The target is the bacterial large ribosomal subunit protein uL22.

Target sequence: MVSKALLKYTRTSPKKARVILDLIRGSGVEEAFATLASVKRRHAPIIAKLLKSAVANASEKGHTDTESLYIKEAYASQGPAIKRFRPRAMGRAYPRKRRTSHITLVLEERGL

Starting binder sequence: SEEDKELVEELKEEIKEAVEEIKKERSPKTIKKFEKTVDKVFEEVVDMPPDLALALLRFLRDFPKELGMLNQFEVQIEVLMDEIKEDYQ

The predicted pose of the binder on its target:
Amino acid sequence: MVSKALLKYTRTSPKKARVILDLIRGSGVEEAFATLASVKRRHAPIIAKLLKSAVANASEKGHTDTESLYIKEAYASQGPAIKRFRPRAMGRAYPRKRRTSHITLVLEERGL
Amino acid sequence: SEEDKELVEELKEEIKEAVEEIKKERSPKTIKKFEKTVDKVFEEVVDMPPDLALALLRFLRDFPKELGMLNQFEVQIEVLMDEIKEDYQ
């Protein structure tokens, strides 16, 4: 493991996040950024920011060759449900739950 | 609500206290306390009115840089603020 980045409490279900994560798992970092830029999904830009953080974390550890980095792991974990996701001035919480996710990216160098 | 406003003020005070403890003594213990406080803030803003959540995140935003912990929290704060703004547009 070269680096890891975690994004907690994102406002999407793990299932919706996994749709995007499945597209980039195993990809090189440059390929993954291109894929995320082309995907028409609300959370693709957010995952791209997380990937940028993971690359920066790798650089801090001395792994400056981004062309050799790939996404070894990309997964979503279930976060807490949102109980009061209503911006209205109604003064009452709706009973339905909203899911959140924790998204993890793990980078590694391609083996030699 | 007034309960949410009280929570915001309590969390701001917890942030200030954790920051002052790091400034007094930078140790694994004081760093861990700040990290726990920030994580608590991230969890609480998820279920908070958007104007209060954004205000709290703006208040928090500059402390990681001031403390030399920039990369640890910057993306998380930015993403949460962007998501809150998008949900209410």

Every structure and outcome here comes from computational prediction, and none has been measured in an experiment.

Candidate 1 is N71M/D87I, both in the binder's fourth helix. In the starting design, N71 hydrogen-bonds to target E60, and D87 forms a salt bridge with target R11. Judged against the start, the variant's predicted hold on the target is neither firmer nor looser. M71 only grazes target K52, S53 and A56, while I87 rests against target R11. The original polar contacts seem dispensable, although opposing effects could be cancelling out. The starting design remains the incumbent, the best design so far and the basis for the next swap.

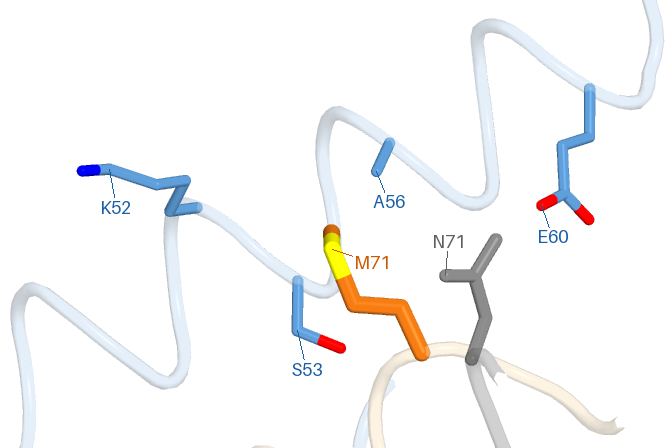
Binder swap N71M near target K52, S53, A56 and E60, with the old side chain gray, the new one orange and target residues blue. Dashes in these pictures mark polar contacts in a single prediction; only those that persist from model to model count as bonds in the text.

Candidate 2, V79K/E83Y, changes the middle of the same helix. Binder V79 nestles against target L7 and I46, while E83 touches target T10, R11 and I46 and hydrogen-bonds to the R11 backbone. Here's the takeaway: predicted binding deteriorates sharply. The binder can no longer be placed reliably on the target. A charge in a hydrophobic patch and a bulky ring in a polar site are both plausible causes, and the pair is dropped.

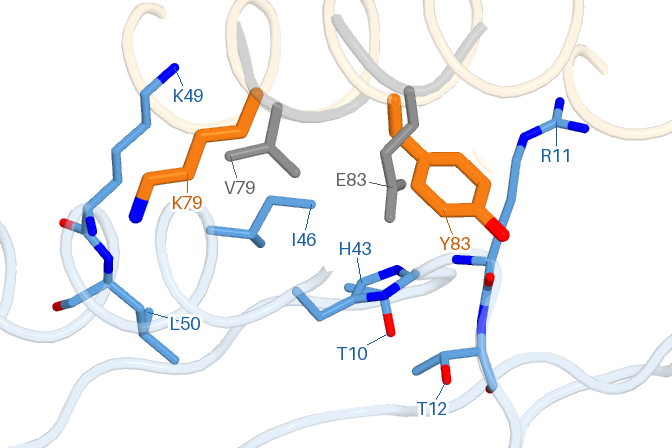
Binder swaps V79K/E83Y laid onto the earlier design's pose, with target T10, R11, T12, H43, I46, K49 and L50.

Candidate 3 is D47Q/Q76N. D47, in the binder's second helix, touches target R84 and hydrogen-bonds to its backbone. Q76, in the fourth, lies against target L7 and K8 and hydrogen-bonds to the K8 backbone. Predicted affinity goes up by a wide margin. Q47 only brushes target K83 and R84, N76 keeps the L7 contact and the backbone bond, and binder E83 gains a hydrogen bond to target T10 while leaving target I46. The shorter amide may seat the helix better, or removing the charge at 47 may help, but neither swap is tested alone. Both carry forward in the new incumbent.

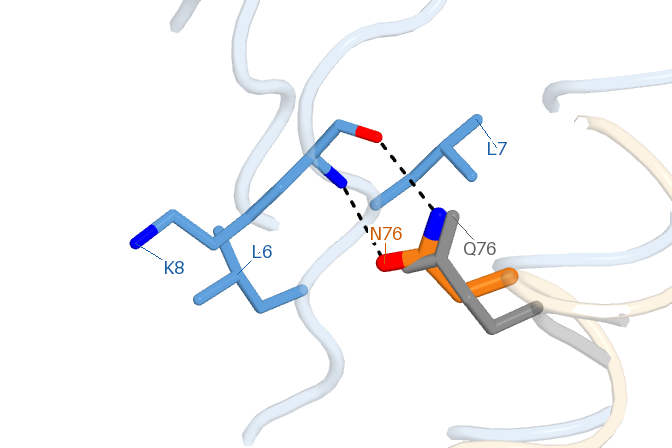
Binder swap Q76N beside target L6, L7 and K8.

Candidate 4 is V79I/E83Q. Binder V79 sits against target L7 and I46, and E83 hydrogen-bonds with target T10 and R11. Compared with the incumbent, the modelled hold is looser. I79 keeps valine's partners, while Q83 bonds to the backbone of target Y9 and R11 but no longer to T10. New hydrogen bonds from binder N71 and Q72 apparently do not compensate, so extra contacts need not mean a better design.

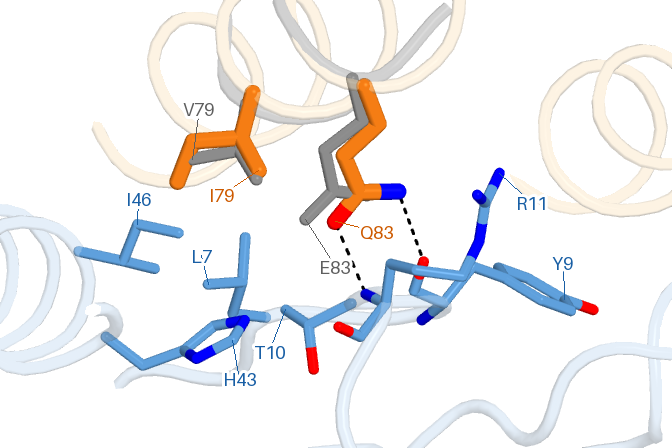
Binder swaps V79I/E83Q among target L7, Y9, T10, R11, H43 and I46.

Candidate 5 takes E83Q alone, changing the binder glutamate that bonds with target T10 and R11. The upshot is that computed binding deteriorates. Q83 still touches both residues and bonds to the R11 backbone, but the hydrogen bond to T10 is gone. Glutamine has nearly the same shape as glutamate, so the site probably prefers a charged carboxylate, a stronger hydrogen-bond acceptor than the amide. E83 stays.

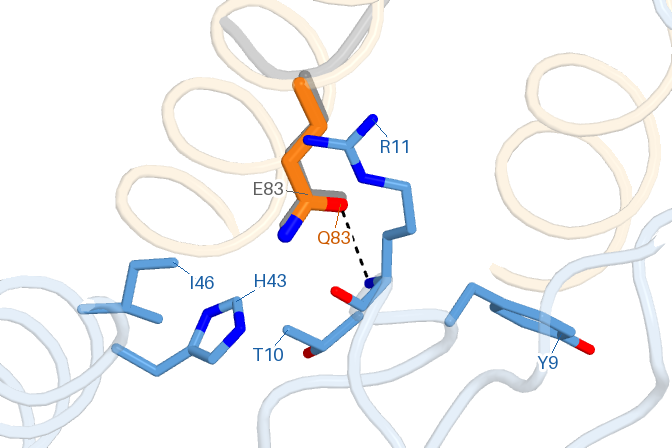
Binder swap E83Q with target Y9, T10, R11, H43 and I46.

Candidate 6 is V46M, in the binder's second helix, where the incumbent's valine touches target I82. Predicted affinity goes down. M46 reaches target R11 as well as I82, and the binder shifts on the target. The longer side chain probably cannot fit without disturbing the rest of the interface, and valine is kept.

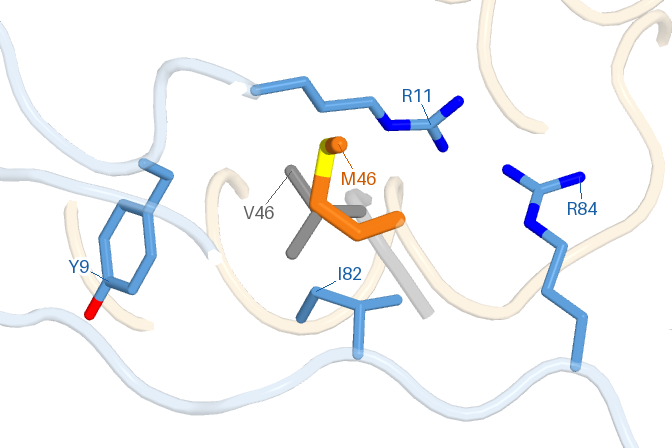
Binder swap V46M near target Y9, R11, I82 and R84.

Candidate 7 is N71M/N76D. Binder N71 hydrogen-bonds to target E60, while N76 touches target L7 and bonds to the backbone of target K8. The predicted hold is far looser than the incumbent's, and no dependable arrangement of the complex emerges. Suspicion falls on N76D, since N71M was tolerated in candidate 1, though in different company. Unlike asparagine, a charged aspartate side chain cannot donate a hydrogen bond, which the target backbone may require here.

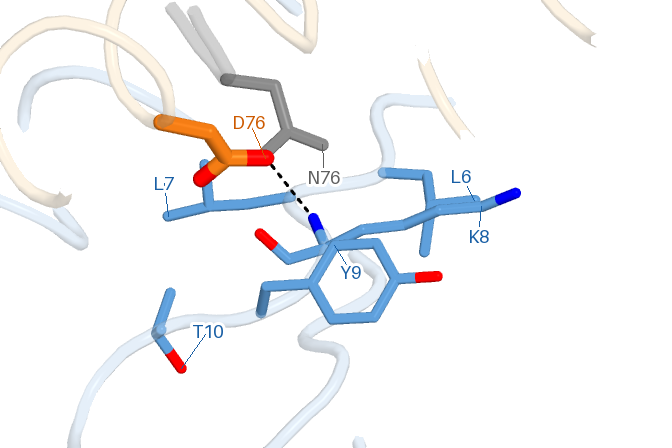
Binder swap N76D alongside target L6, L7, K8, Y9 and T10.

Candidate 8, D39I/E78D, alters salt-bridging residues on both contact helices: binder D39 pairs with target K8, and binder E78 with target K49. The takeaway is that modelled binding deteriorates. I39 still touches K8 but cannot pair with its charge, and D78 has no lasting contact with the target, presumably because it is too short. Either loss could account for the result, and neither swap is kept.

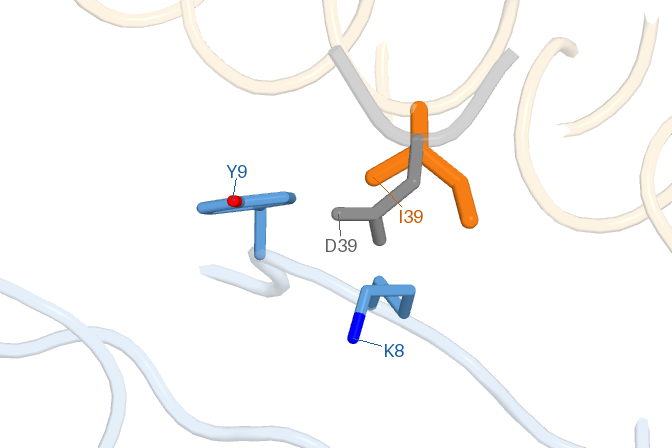
Binder swap D39I beside target K8 and Y9.

Candidate 9 is E43Y, in the binder's second helix, where the glutamate lies against target Y9. Predicted affinity goes up. Y43 keeps that contact and extends to target P80, and binder D39 now leans on target Y9 too. An aromatic ring likely suits the tyrosine and proline rings better than a flexible, charged side chain does. E43Y joins D47Q/Q76N in the incumbent.

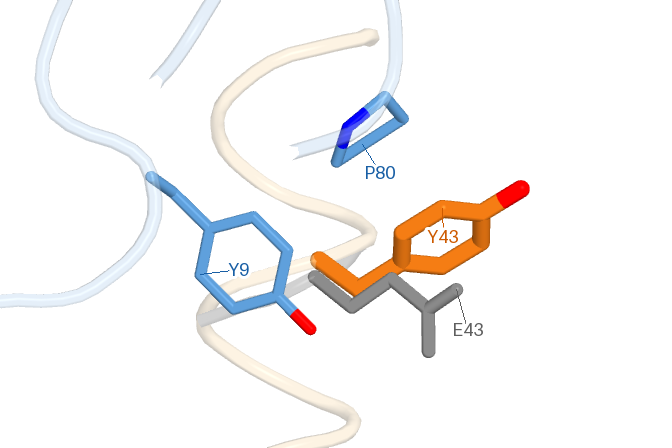
Binder swap E43Y beside target Y9 and P80.

Candidate 10 tries E83Q on this new incumbent, in which binder E83 hydrogen-bonds to target H43 as well as to target T10 and the R11 backbone. The computed hold on the target is looser. Q83 retains the backbone bond but loses those to T10 and H43. This supports the reading that the carboxylate is what this polar site favors.

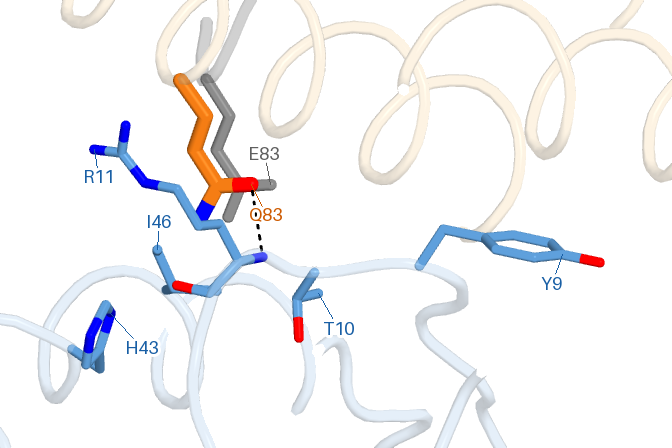
Binder swap E83Q amid target Y9, T10, R11, H43 and I46.

Candidate 11 returns to V79I/E83Q, with binder V79 against target L7 and I46, and E83 bonded to target T10, H43 and the R11 backbone. Here, predicted binding deteriorates greatly. I79 keeps the same neighbors, while Q83 bonds only to the backbone of target Y9 and R11. Binder D39 also lets go of target Y9, and binder V75 of target L50. Two conservative swaps seem enough to unsettle both helices.

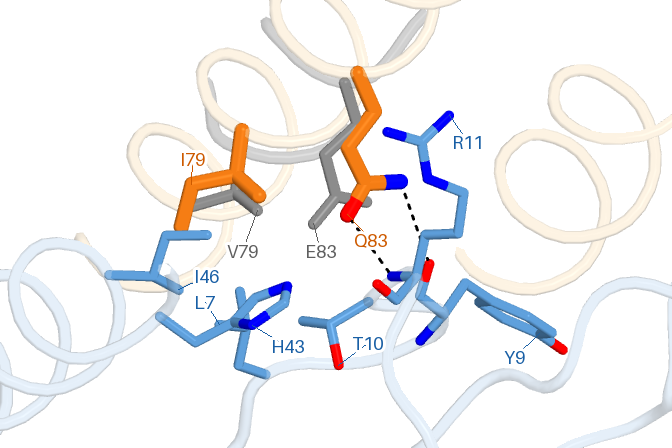
Binder swaps V79I/E83Q with target L7, Y9, T10, R11, H43 and I46.

Candidate 12 isolates V79I, adding one carbon to the binder side chain that meets target L7 and I46. Expected affinity goes down. I79 keeps both partners and also reaches target K49, but binder V75 trades target K49 and L50 for S53, and binder E78 no longer lies along target K49. The added bulk probably displaces its neighbors in a site that valine already fills.

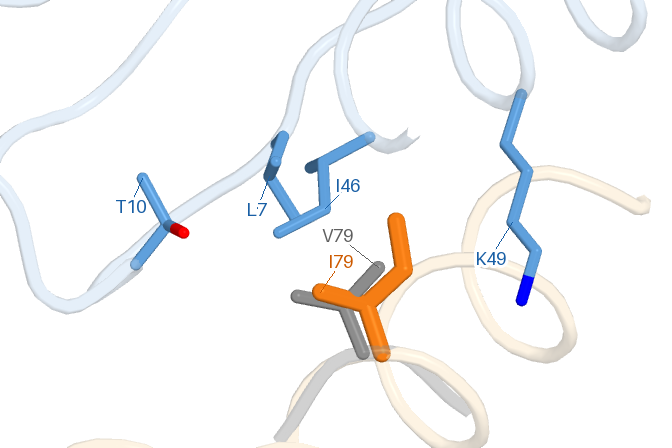
Binder swap V79I among target L7, T10, I46 and K49.

Candidate 13 is V46Q/E83Q. Binder V46 touches target I82, and E83 bonds to target T10, H43 and the R11 backbone. Set against the incumbent, the variant's predicted hold is looser. Q46 keeps the I82 contact and adds hydrogen bonds to target R11 and the Y9 backbone. However, Q83 loses the T10 and H43 bonds, and the salt bridge from binder E78 to target K49 breaks. E83Q is unfavorable by itself, so we learn only that V46Q does not rescue it.

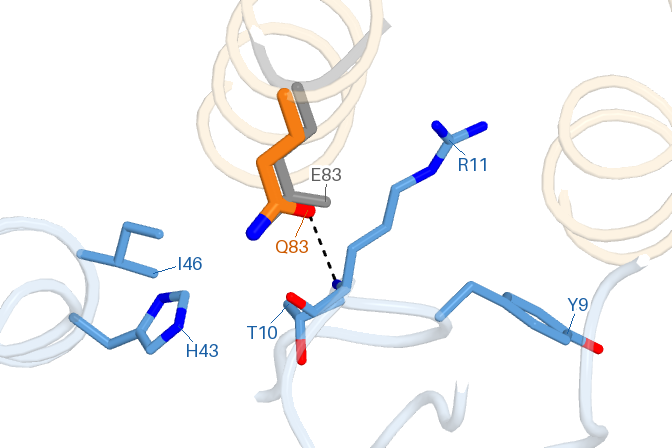
Binder swap E83Q near target Y9, T10, R11, H43 and I46.

Candidate 14 is V8A/V79I. V8, in the binder's first helix, makes no consistent contact with the target, while V79 meets target L7 and I46. The takeaway is that computed binding deteriorates. A8 likewise stays off the interface, I79 again reaches target K49, and binder V75 loses target L50. The resemblance to candidate 12 suggests that crowding at 79 is explanation enough.

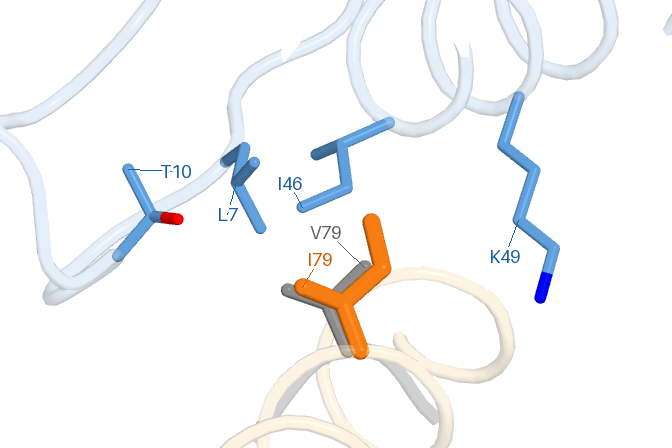
Binder swap V79I with target L7, T10, I46 and K49.

Candidate 15, V79Q, puts a longer, polar side chain where the binder's valine contacts target L7 and I46. Predicted affinity goes down. Q79 touches both and adds target T10, but binder V75 slips off target L50, E78 loses its close fit against target K49, and D82 loses its salt bridge to that lysine. As with isoleucine, size is a likely problem, perhaps compounded by placing an amide among hydrophobic groups. Valine stays.

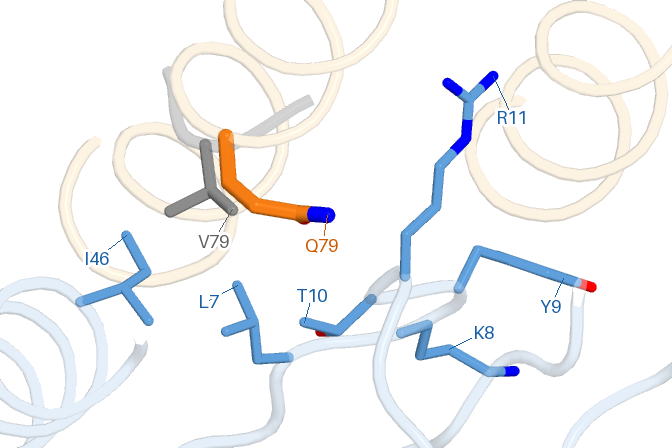
Binder swap V79Q near target L7, K8, Y9, T10, R11 and I46.

Candidate 16 is E6R/A55S, in the binder's first and third helices, where neither residue has a persistent partner on the target. The modelled hold is about as firm as the incumbent's. R6 and S55 also stay clear of the interface, which probably explains the indifference. The salt bridge from binder D82 to target K49 disappears without evident cost, and the incumbent stands.

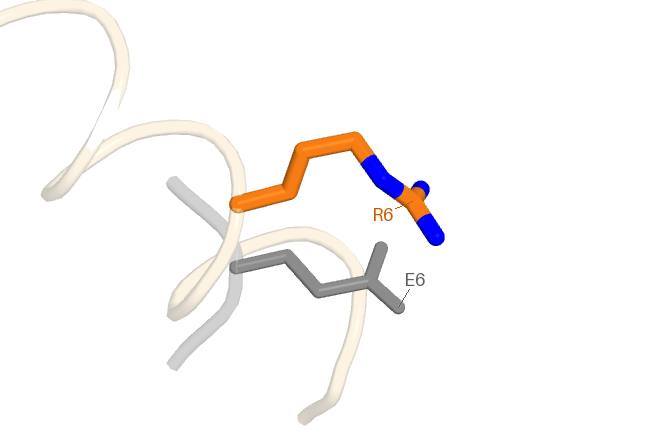
Binder swap E6R, with no target residue close enough to be drawn.

The best design overall is candidate 9, which carries E43Y/D47Q/Q76N and is predicted to bind far better than the start.

Final binder sequence: SEEDKELVEELKEEIKEAVEEIKKERSPKTIKKFEKTVDKVFYEVVQMPPDLALALLRFLRDFPKELGMLNQFEVNIEVLMDEIKEDYQ

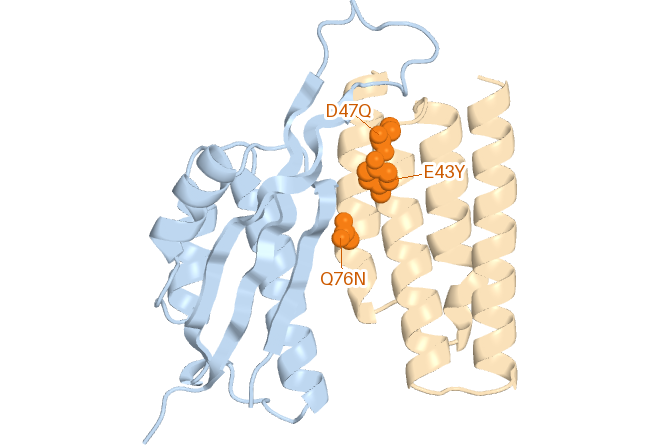
The whole final complex, with the target pale blue, the binder pale orange and the side chains changed by E43Y/D47Q/Q76N as orange spheres.

The predictions favor a binder that presents its second and fourth helices to uL22. On the second helix, they prefer tyrosine to glutamate at 43, against target Y9 and P80, with binder D39, F42 and the fourth helix's L80 also gathered around Y9. A compact V46 and its neighbor Q47 meet target I82, and binder P49 and P50 rest on target F85.

On the fourth helix, they favor a small hydrophobic valine at 79, against target L7 and I46, and glutamate at 83, bonded to target T10, H43 and the R11 backbone. Asparagine at 76 appears to suit the backbone of target K8, though it shares its credit with Q47. Around this core, acidic binder residues meet the target's positive charges: D39 with target K8, E78 and D82 with target K49, and D87 with target R11. D39 and E78 are best kept, while the bridges from D82 and D87 look more negotiable.

The predictions argue against larger side chains at binder position 79, glutamine at 83, methionine at 46 and, less certainly, aspartate at 76. A swap that adds a contact of its own can still disturb its neighbors, so judge it across the whole interface.